# Designing a minibinder for a DUF2442 domain-containing protein

The target is a DUF2442 domain-containing protein from Cytophagales.

Target sequence: MLLKSDDIKRIEIDFDSGMLPPPFSHVFKLKISFEKGFINTQFTVHYTDRDELTEDEIFSEGFTQDDDYSFIGEVPKVWEQPLISLYAQTKWSNKRELDENGGIKVFAKDTHGKISRSIPMNQEEWHMLAQEFIQAIYEINQKEAPLTIRYKSITKETVDEYALTVKFSVRKVIIEKNGEITEWNWDESRQLLSYIYLPDYDYEVASDSPPKKRGQYIDCGDGFWHKFGKGVNNLDESFDAVSKIQEGFENLNQK

Starting binder sequence: MRRRLRFFLIFQATFLLQRFGGDLTEEEFRRYFARFSGFALTEDEEEFVRSFLERYQAFRRRR

Modelled complex:
Amino acid sequence: MLLKSDDIKRIEIDFDSGMLPPPFSHVFKLKISFEKGFINTQFTVHYTDRDELTEDEIFSEGFTQDDDYSFIGEVPKVWEQPLISLYAQTKWSNKRELDENGGIKVFAKDTHGKISRSIPMNQEEWHMLAQEFIQAIYEINQKEAPLTIRYKSITKETVDEYALTVKFSVRKVIIEKNGEITEWNWDESRQLLSYIYLPDYDYEVASDSPPKKRGQYIDCGDGFWHKFGKGVNNLDESFDAVSKIQEGFENLNQK
Amino acid sequence: MRRRLRFFLIFQATFLLQRFGGDLTEEEFRRYFARFSGFALTEDEEEFVRSFLERYQAFRRRR
């Protein structure tokens, strides 16, 4: 049952990993209450079925006995509109339960006490928003740093340097170009960001030091500089992501 | 150097299996992972994703 989006007071996002084996299998619950100046948030992650494994089996996959996580705190109000807008745009399944493959279920409560429990058909959009909101939680709790991407273009005549910083904690994108700082629209930045992670980045020819020779280079947030034309390669021959990345940064100059 | 929490790697990998099924090749899985994750993977993260897929496929075969 669909609630009026303007009246929504609380959203809960429940995730079940489904047919995933331990030590990977997990559930999480994200409980979000919209207050006057902030969002009250509770987030829990619980890894499931690990009692089926020995301690050595868990450790061999790079896990620990302390992987479960919980957070209770405030998240900036700027995150409210994206959540409400997604709810309003969602088409809901008539199924009451997730199948064995798991997924996302959404609970909503309005200011009148009316509730809704439904499975969104647009699972991908809910997954992406949940991932971004959870990143905000980890940044607020200082478990994650903002994503920073650097691009450097060195010609005979000029050196242009860009830093793109995505601050999920406050839902802002900051561009620093040759020392000048501006804010970039969140939704517009998503397109450039979507291209940056499509190419194959060759670490055998990458450098951990800033480049000084002519060329175009990117640090995609991993701390290594990758040179265009050698270390950044398209994987999908039908789409030239490499050119789109370079054009995307060049277009930042023209604003 | 930034290291992404294993939770995000697992969450993203789980989403791909839910969307595309468990019959993806390693190359297809890695390619889709990059497209939907919005993050470039380090060598250690790529090995994690590969191990994840191998374990999942072995799990599916025993069920």

Every structure and binding effect described here is a computational prediction, not a measurement.

## Round 1

Does Phe11→Tyr improve recognition of the target?

Prediction: No, recognition worsens. In the starting design, our first reference, Phe11 of helix 1 nestles among the target's Phe15, Phe28, His127, Ala130 and Gln131. Tyrosine adds a hydroxyl that may be awkward to accommodate there, but the variant cannot be placed reliably, so the cause is uncertain.

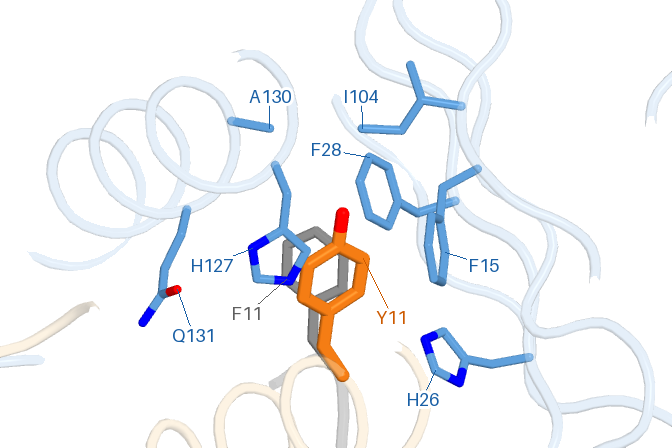
Phe11→Tyr overlaid on the reference pose, with the old side chain gray, the new one orange and target residues, including Phe15, Phe28 and His127, blue. Throughout, dashed lines are the polar contacts of just the one model drawn; the description keeps to bonds found in a majority of the models.

## Round 2

Would ordering Phe15→Leu give me a better binder than I have now?

Prediction: No, a much worse binder. The binder's Phe15, in helix 1, rests against the target's Glu124 and His127. Leucine is also hydrophobic, yet the variant has no dependable binding pose, which suggests that the broad, flat ring matters.

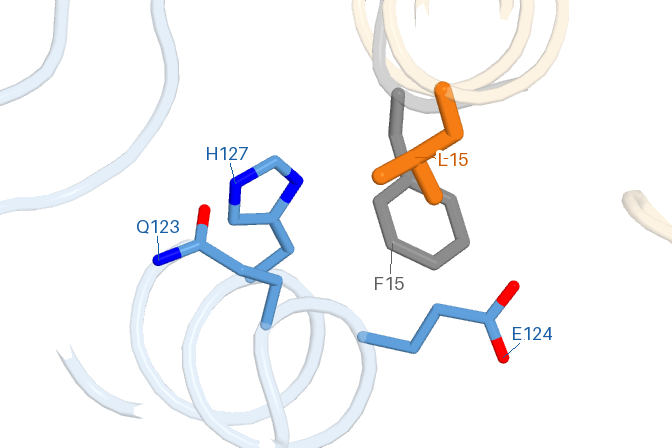
Phe15→Leu beside the target's Gln123, Glu124 and His127.

## Round 3

Do Phe11→Val and Ser51→Tyr together make this a weaker binder?

Prediction: Yes, a far weaker binder. Valine probably leaves much of the space around the target's Phe15 and Phe28 empty, while tyrosine replaces the helix 3 serine that hydrogen-bonds to the target's Glu61. No convincing complex emerges, and the loss cannot be assigned to either mutation alone.

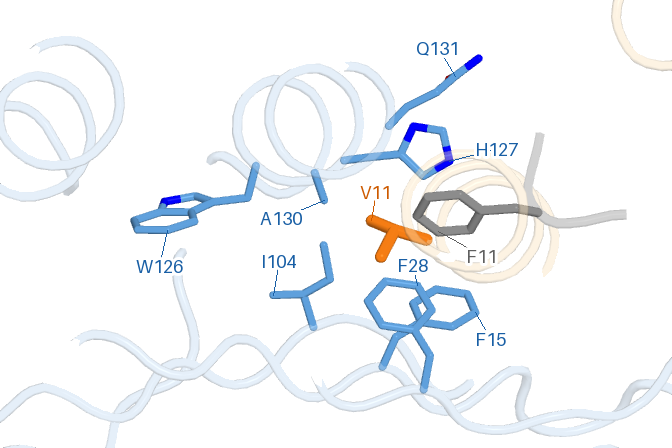
Phe11→Val overlaid on the reference pose, near the target's Phe15, Phe28 and His127.

## Round 4

How do Phe8→Val and Phe59→Arg alter the interaction with the target?

Prediction: The interaction is greatly diminished. Phe8 of helix 1 lies across the target's Gln131, Ile134, Gln135, Tyr138 and Glu144, and Phe59 of helix 3 covers the target's Pro21. One ring gives way to a small side chain and the other to a charged one. Either could cost hydrophobic packing, and the variant's position is too uncertain to show more.

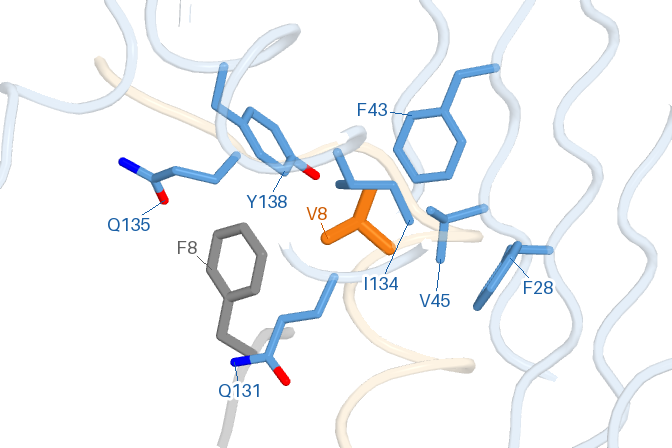
Phe8→Val overlaid on the reference pose, near the target's Ile134, Gln135 and Tyr138.

## Round 5

Is Ala34→Arg tolerated without loss of affinity?

Prediction: Yes, and modelled affinity even improves. Ala34, in helix 2, only grazes the target's Tyr197. The long, positive arginine forms a salt bridge with the target's Asp200, which plausibly outweighs the loss of packing between the binder's Ala40 and that tyrosine. Arg34 is carried into the new reference.

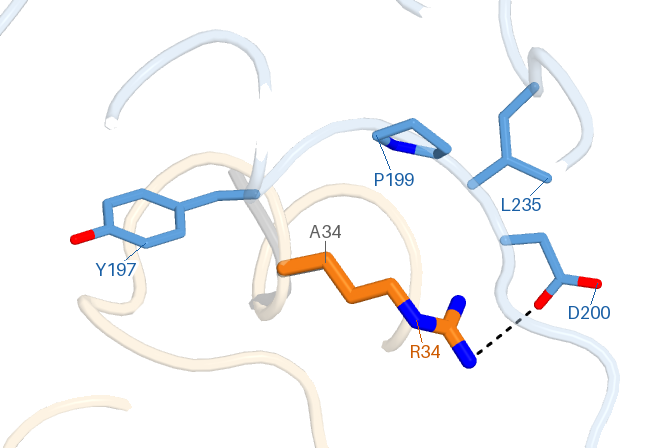
Ala34→Arg with the target's Tyr197, Pro199, Asp200 and Leu235.

## Round 6

With Phe39→Leu, would the binder hold the target more firmly?

Prediction: No, much less firmly. Phe39 sits in the loop between helices 2 and 3 and leans on the target's Leu147. The leucine variant finds no reliable pose. One contact hardly explains so large a loss, so the ring may also support the binder's own loop.

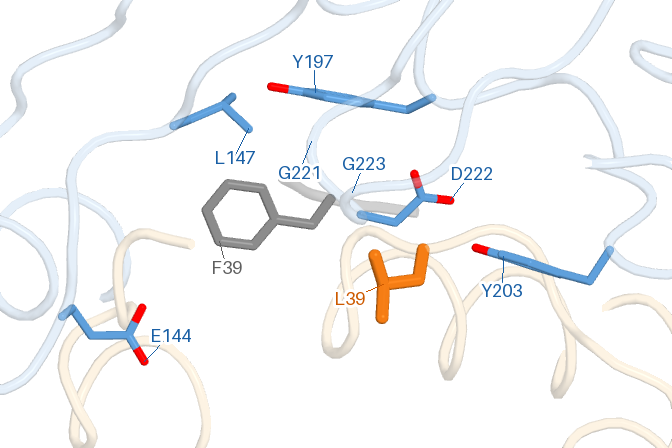
Phe39→Leu overlaid on the reference pose, near the target's Leu147, Tyr197 and Tyr203.

## Round 7

Does combining Met1→Phe with Phe39→Leu improve recognition?

Prediction: No, recognition worsens sharply. The binder's N-terminal Met1 rests on the target's Phe224, where a ring could in principle stack, but again no trustworthy complex forms. Leu39 alone produces a large loss, so we learn only that Phe1 does not rescue it.

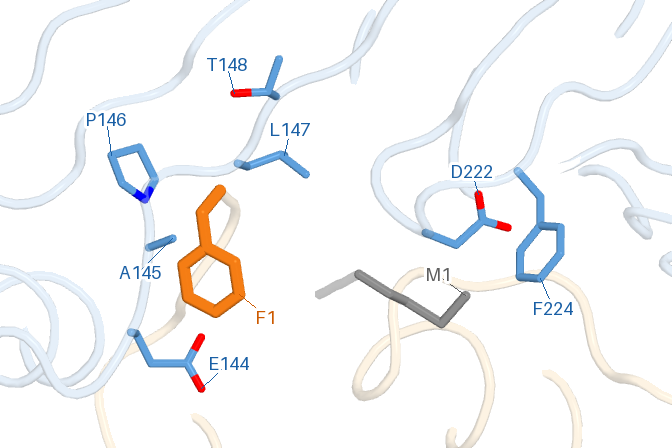
Met1→Phe overlaid on the reference pose, near the target's Pro146, Asp222 and Phe224.

## Round 8

Would Phe36→Gln give me a better binder?

Prediction: No, a far worse binder. In the reference, Phe36 of helix 2 makes only glancing contact with the target's Met128 and Gln131, yet the glutamine variant cannot be docked with confidence. These contacts do not explain the result; perhaps the ring helps hold the binder's helices together.

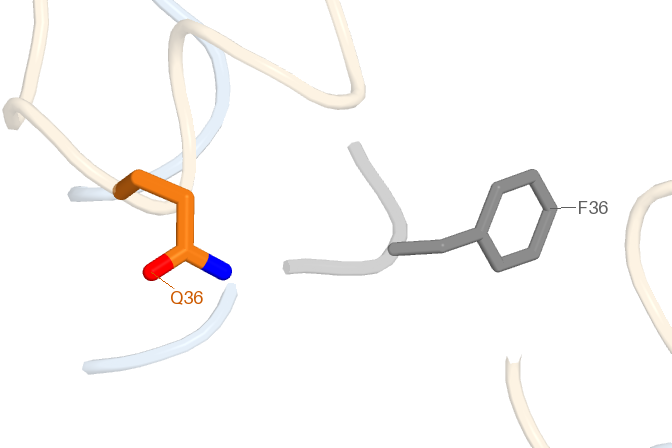
Phe36→Gln overlaid on the reference pose, with no target residue close enough to draw.

## Round 9

Does Phe15→Asn weaken the binder's grip on the target?

Prediction: Yes, it is far weaker. Small, polar asparagine replaces the helix 1 ring lying on the target's Glu124 and His127, and the pose becomes unreliable. With leucine also faring badly, the likely requirement is a large aromatic surface.

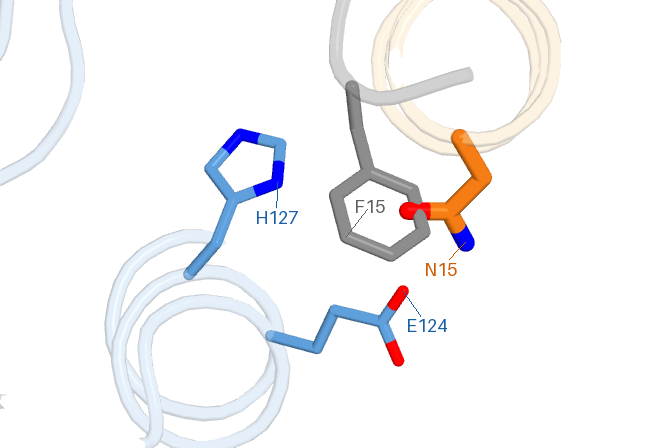
Phe15→Asn beside the target's Glu124 and His127.

## Round 10

How does Ile10→Val alter the interaction?

Prediction: The interaction is enhanced. This helix 1 position touches the target's Phe24, His26 and Phe63 both before and after. Valine is one carbon smaller and may fit more comfortably among these rings, though the unchanged contacts do not reveal the reason. Val10 joins Arg34 in the reference.

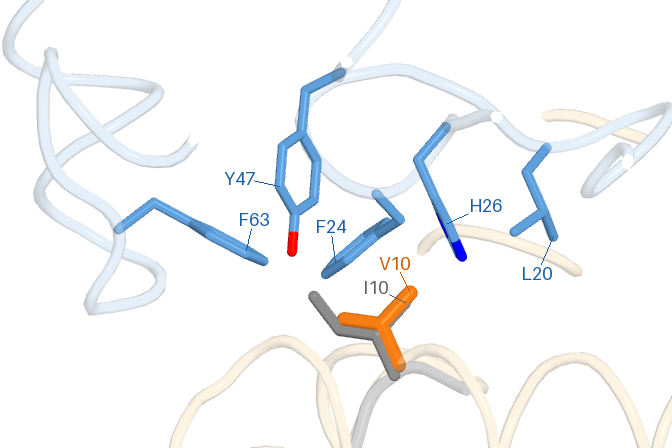
Ile10→Val among the target's Phe24, His26 and Phe63.

## Round 11

Can the binder accept Arg19→Gln without losing affinity?

Prediction: Yes, computed affinity is about unchanged. Arg19 of helix 1 forms a salt bridge with the target's Glu124, whereas glutamine makes no lasting contact. The bridge seems to contribute little, as is common when water competes for both charges. The reference keeps Arg19.

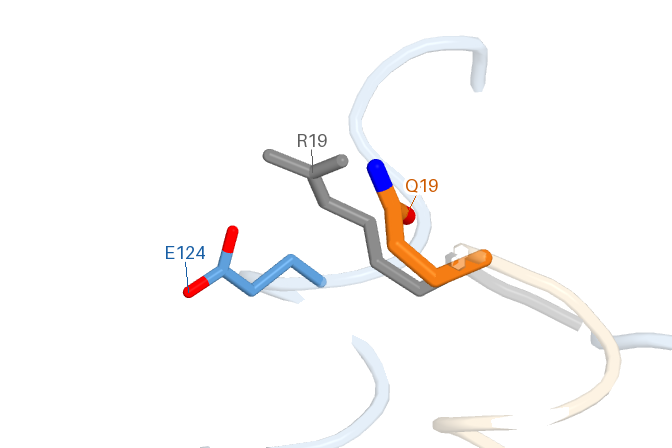
Arg19→Gln with the target's Glu124.

## Round 12

With Gly38→Phe and Ala40→Val, would the binder hold on more firmly?

Prediction: Yes, more firmly. Both lie in the loop after helix 2. Gly38 only brushes the target's Leu147 and Tyr197; Phe38 settles against its Gln131, Gln135 and Phe168 and makes a backbone hydrogen bond to Tyr197. Ala40 touches the target's Cys220, while Val40 also reaches Ile196, Tyr197 and Tyr201.

Elsewhere, the binder's Arg4, Arg30 and Arg31 gain contacts with the target's Ala145 backbone, Asp200 and Asp236, respectively. The binder's Phe8, Arg35 and Ser51 lose theirs with Gln131, Leu198 and Glu61. Better filling of the target's surface is a plausible cause of the gain, but neither mutation can take the credit alone. Both enter the reference.

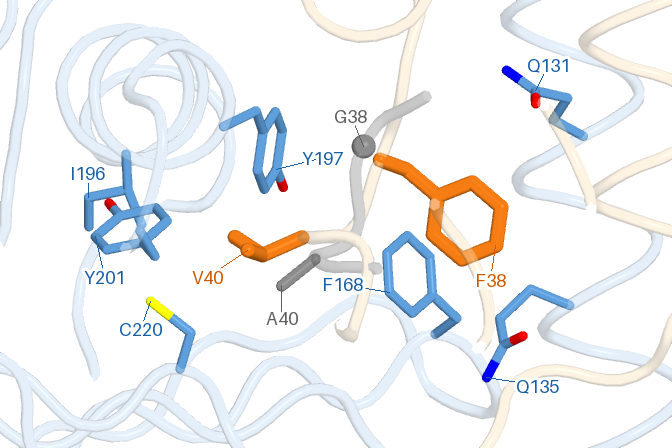
Gly38→Phe and Ala40→Val with the target's Gln135, Phe168, Ile196, Tyr197 and Tyr201.

## Round 13

Do Phe11→Tyr and Arg19→Gln together improve recognition?

Prediction: No; recognition is essentially unaffected. Tyr11 keeps the phenylalanine's packing partners except the target's Ala130, and it hydrogen-bonds to the target's His127. Position 19 has only marginal contact before and after. The binder's Arg4 and Gln18 gain hydrogen bonds to the target's backbone, while its Val10 loses touch with His26.

Tyr11 is unfavorable in round 1, so its effect apparently depends on the rest of the binder, whether the accumulated mutations or Gln19. The reference is unchanged.

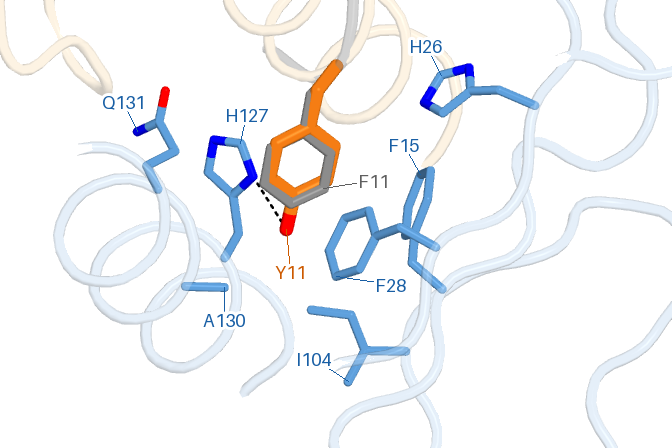
Phe11→Tyr among the target's Phe15, Phe28, His127 and Ala130.

## Round 14

Would ordering Arg6→Leu get me a better binder?

Prediction: No, an equivalent binder. Arg6 of helix 1 hydrogen-bonds to the backbone of the target's Gly62 and lies against Phe63. Leucine loses the bond but packs against both residues, which may be an even exchange. Arg6 stays.

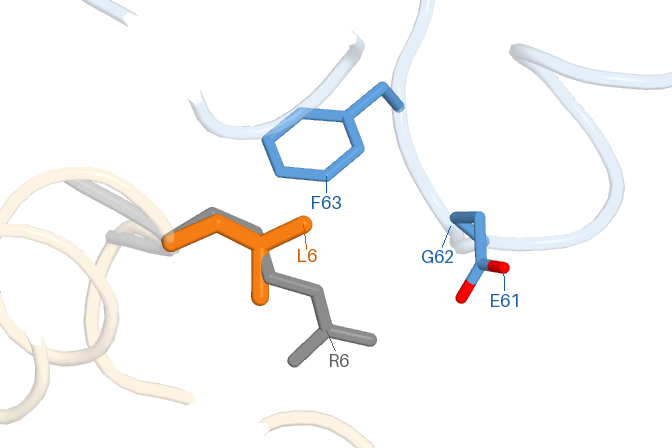
Arg6→Leu beside the target's Glu61, Gly62 and Phe63.

## Round 15

Does Met1→Arg make this a weaker binder?

Prediction: Not weaker, just equivalent. Met1 now touches the target's Asp222 and Phe224. Arginine keeps only the Phe224 contact and forms no salt bridge with the aspartate. Either long side chain seems adequate at the chain's end, and the reference retains Met1.

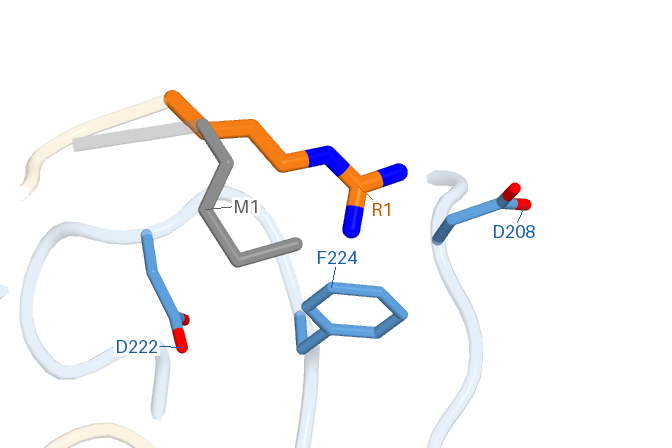
Met1→Arg near the target's Asp208, Asp222 and Phe224.

## Round 16

How does Phe39→Tyr alter the interaction?

Prediction: The interaction is diminished. In this reference, the loop's Phe39 only skims the target's Leu147 and Tyr197, and tyrosine keeps just the latter contact. The binder's Phe38 gains packing on Tyr197, but its Arg4, Arg31 and Arg34 lose contacts with the target's Ala145, Leu235 and Tyr197, respectively. Together with the leucine result, these scattered changes suggest that phenylalanine helps position the surrounding binder. Phe39 stays.

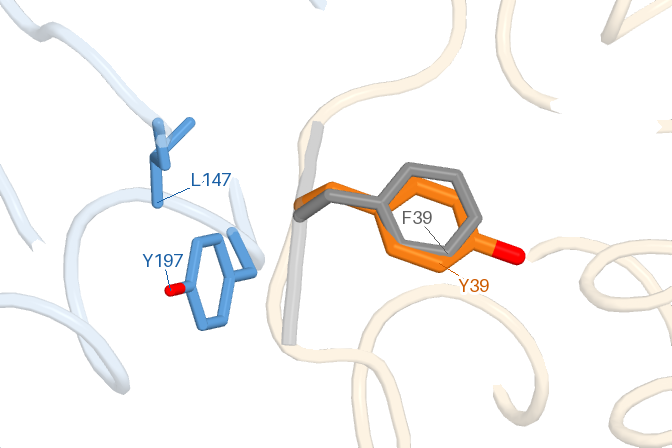
Phe39→Tyr with the target's Leu147 and Tyr197.

## Round 17

Is Glu46→Gln tolerated without loss of affinity?

Prediction: Yes, with modelled affinity about unchanged. Glu46 of helix 3 sits near the target's Asp200, another negative charge. Glutamine removes that pairing and lightly touches the target's Asp200, Tyr201 and Tyr203. Meanwhile, the binder's Arg31 loses contact with Leu235, and its Arg34 loses a hydrogen bond to the Leu198 backbone. The repulsion may be mild, or its relief may be offset by these losses. Glu46 stays.

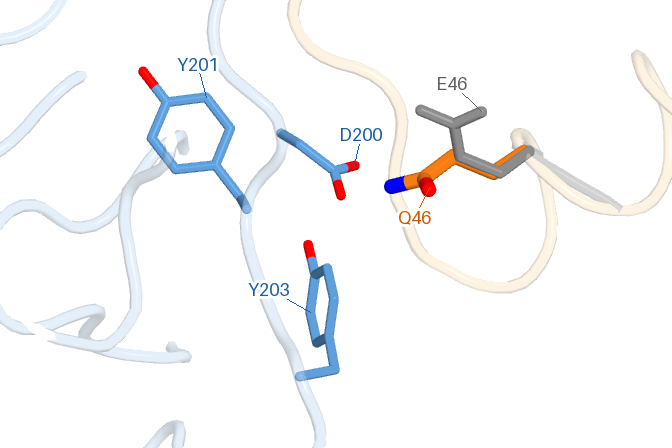
Glu46→Gln near the target's Asp200, Tyr201 and Tyr203.

## The resulting design

The best design is the reference from round 12, carrying Ile10→Val, Ala34→Arg, Gly38→Phe and Ala40→Val. It is predicted to bind far better than the starting design, with a confidently modelled interface.

Final binder sequence: MRRRLRFFLVFQATFLLQRFGGDLTEEEFRRYFRRFSFFVLTEDEEEFVRSFLERYQAFRRRR

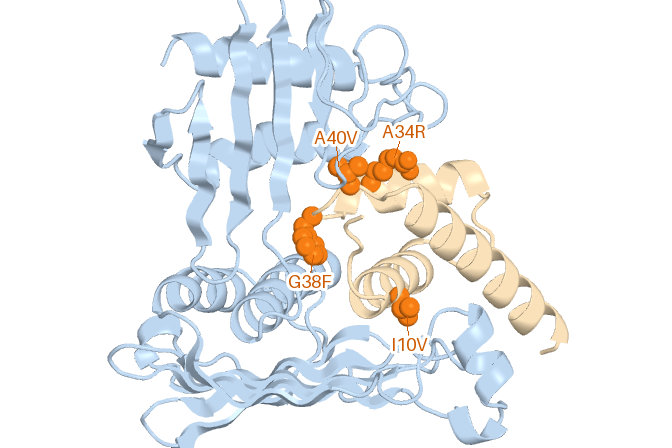
The whole final complex, with the target pale blue, the binder pale orange and the side chains that differ from the start shown as orange spheres.

## What this target wants from a binder

The predictions favor an aromatic face on helix 1. The binder's Phe7, Phe8 and Phe11 cover a surface that includes the target's Phe28, Ile134 and Tyr138, and the binder's Phe15 lies on Glu124 and His127. Evidence for a ring is clearest at position 15; positions 8 and 11 are shrunk only alongside other mutations, and position 7 is untested. Tyrosine at 11 is tolerated only in some contexts, and valine is preferred to isoleucine at 10. Helix 3 adds Phe48, Phe52, Tyr56 and Phe59 around the target's Leu20, Pro21 and Phe24, though none is tested alone.

In helix 2 and the following loop, the predictions favor arginine at binder position 34, facing the target's Asp200, and the hydrophobic pair Phe38 and Val40, spanning the target's Phe168, Ile196, Tyr197 and Tyr201. Binder positions 1, 6, 19 and 46 appear more forgiving.

The predictions argue against smaller or polar replacements for the binder's Phe15, Phe36 and Phe39, and against even tyrosine at 39. A ring with little direct target contact can still matter to the modelled complex.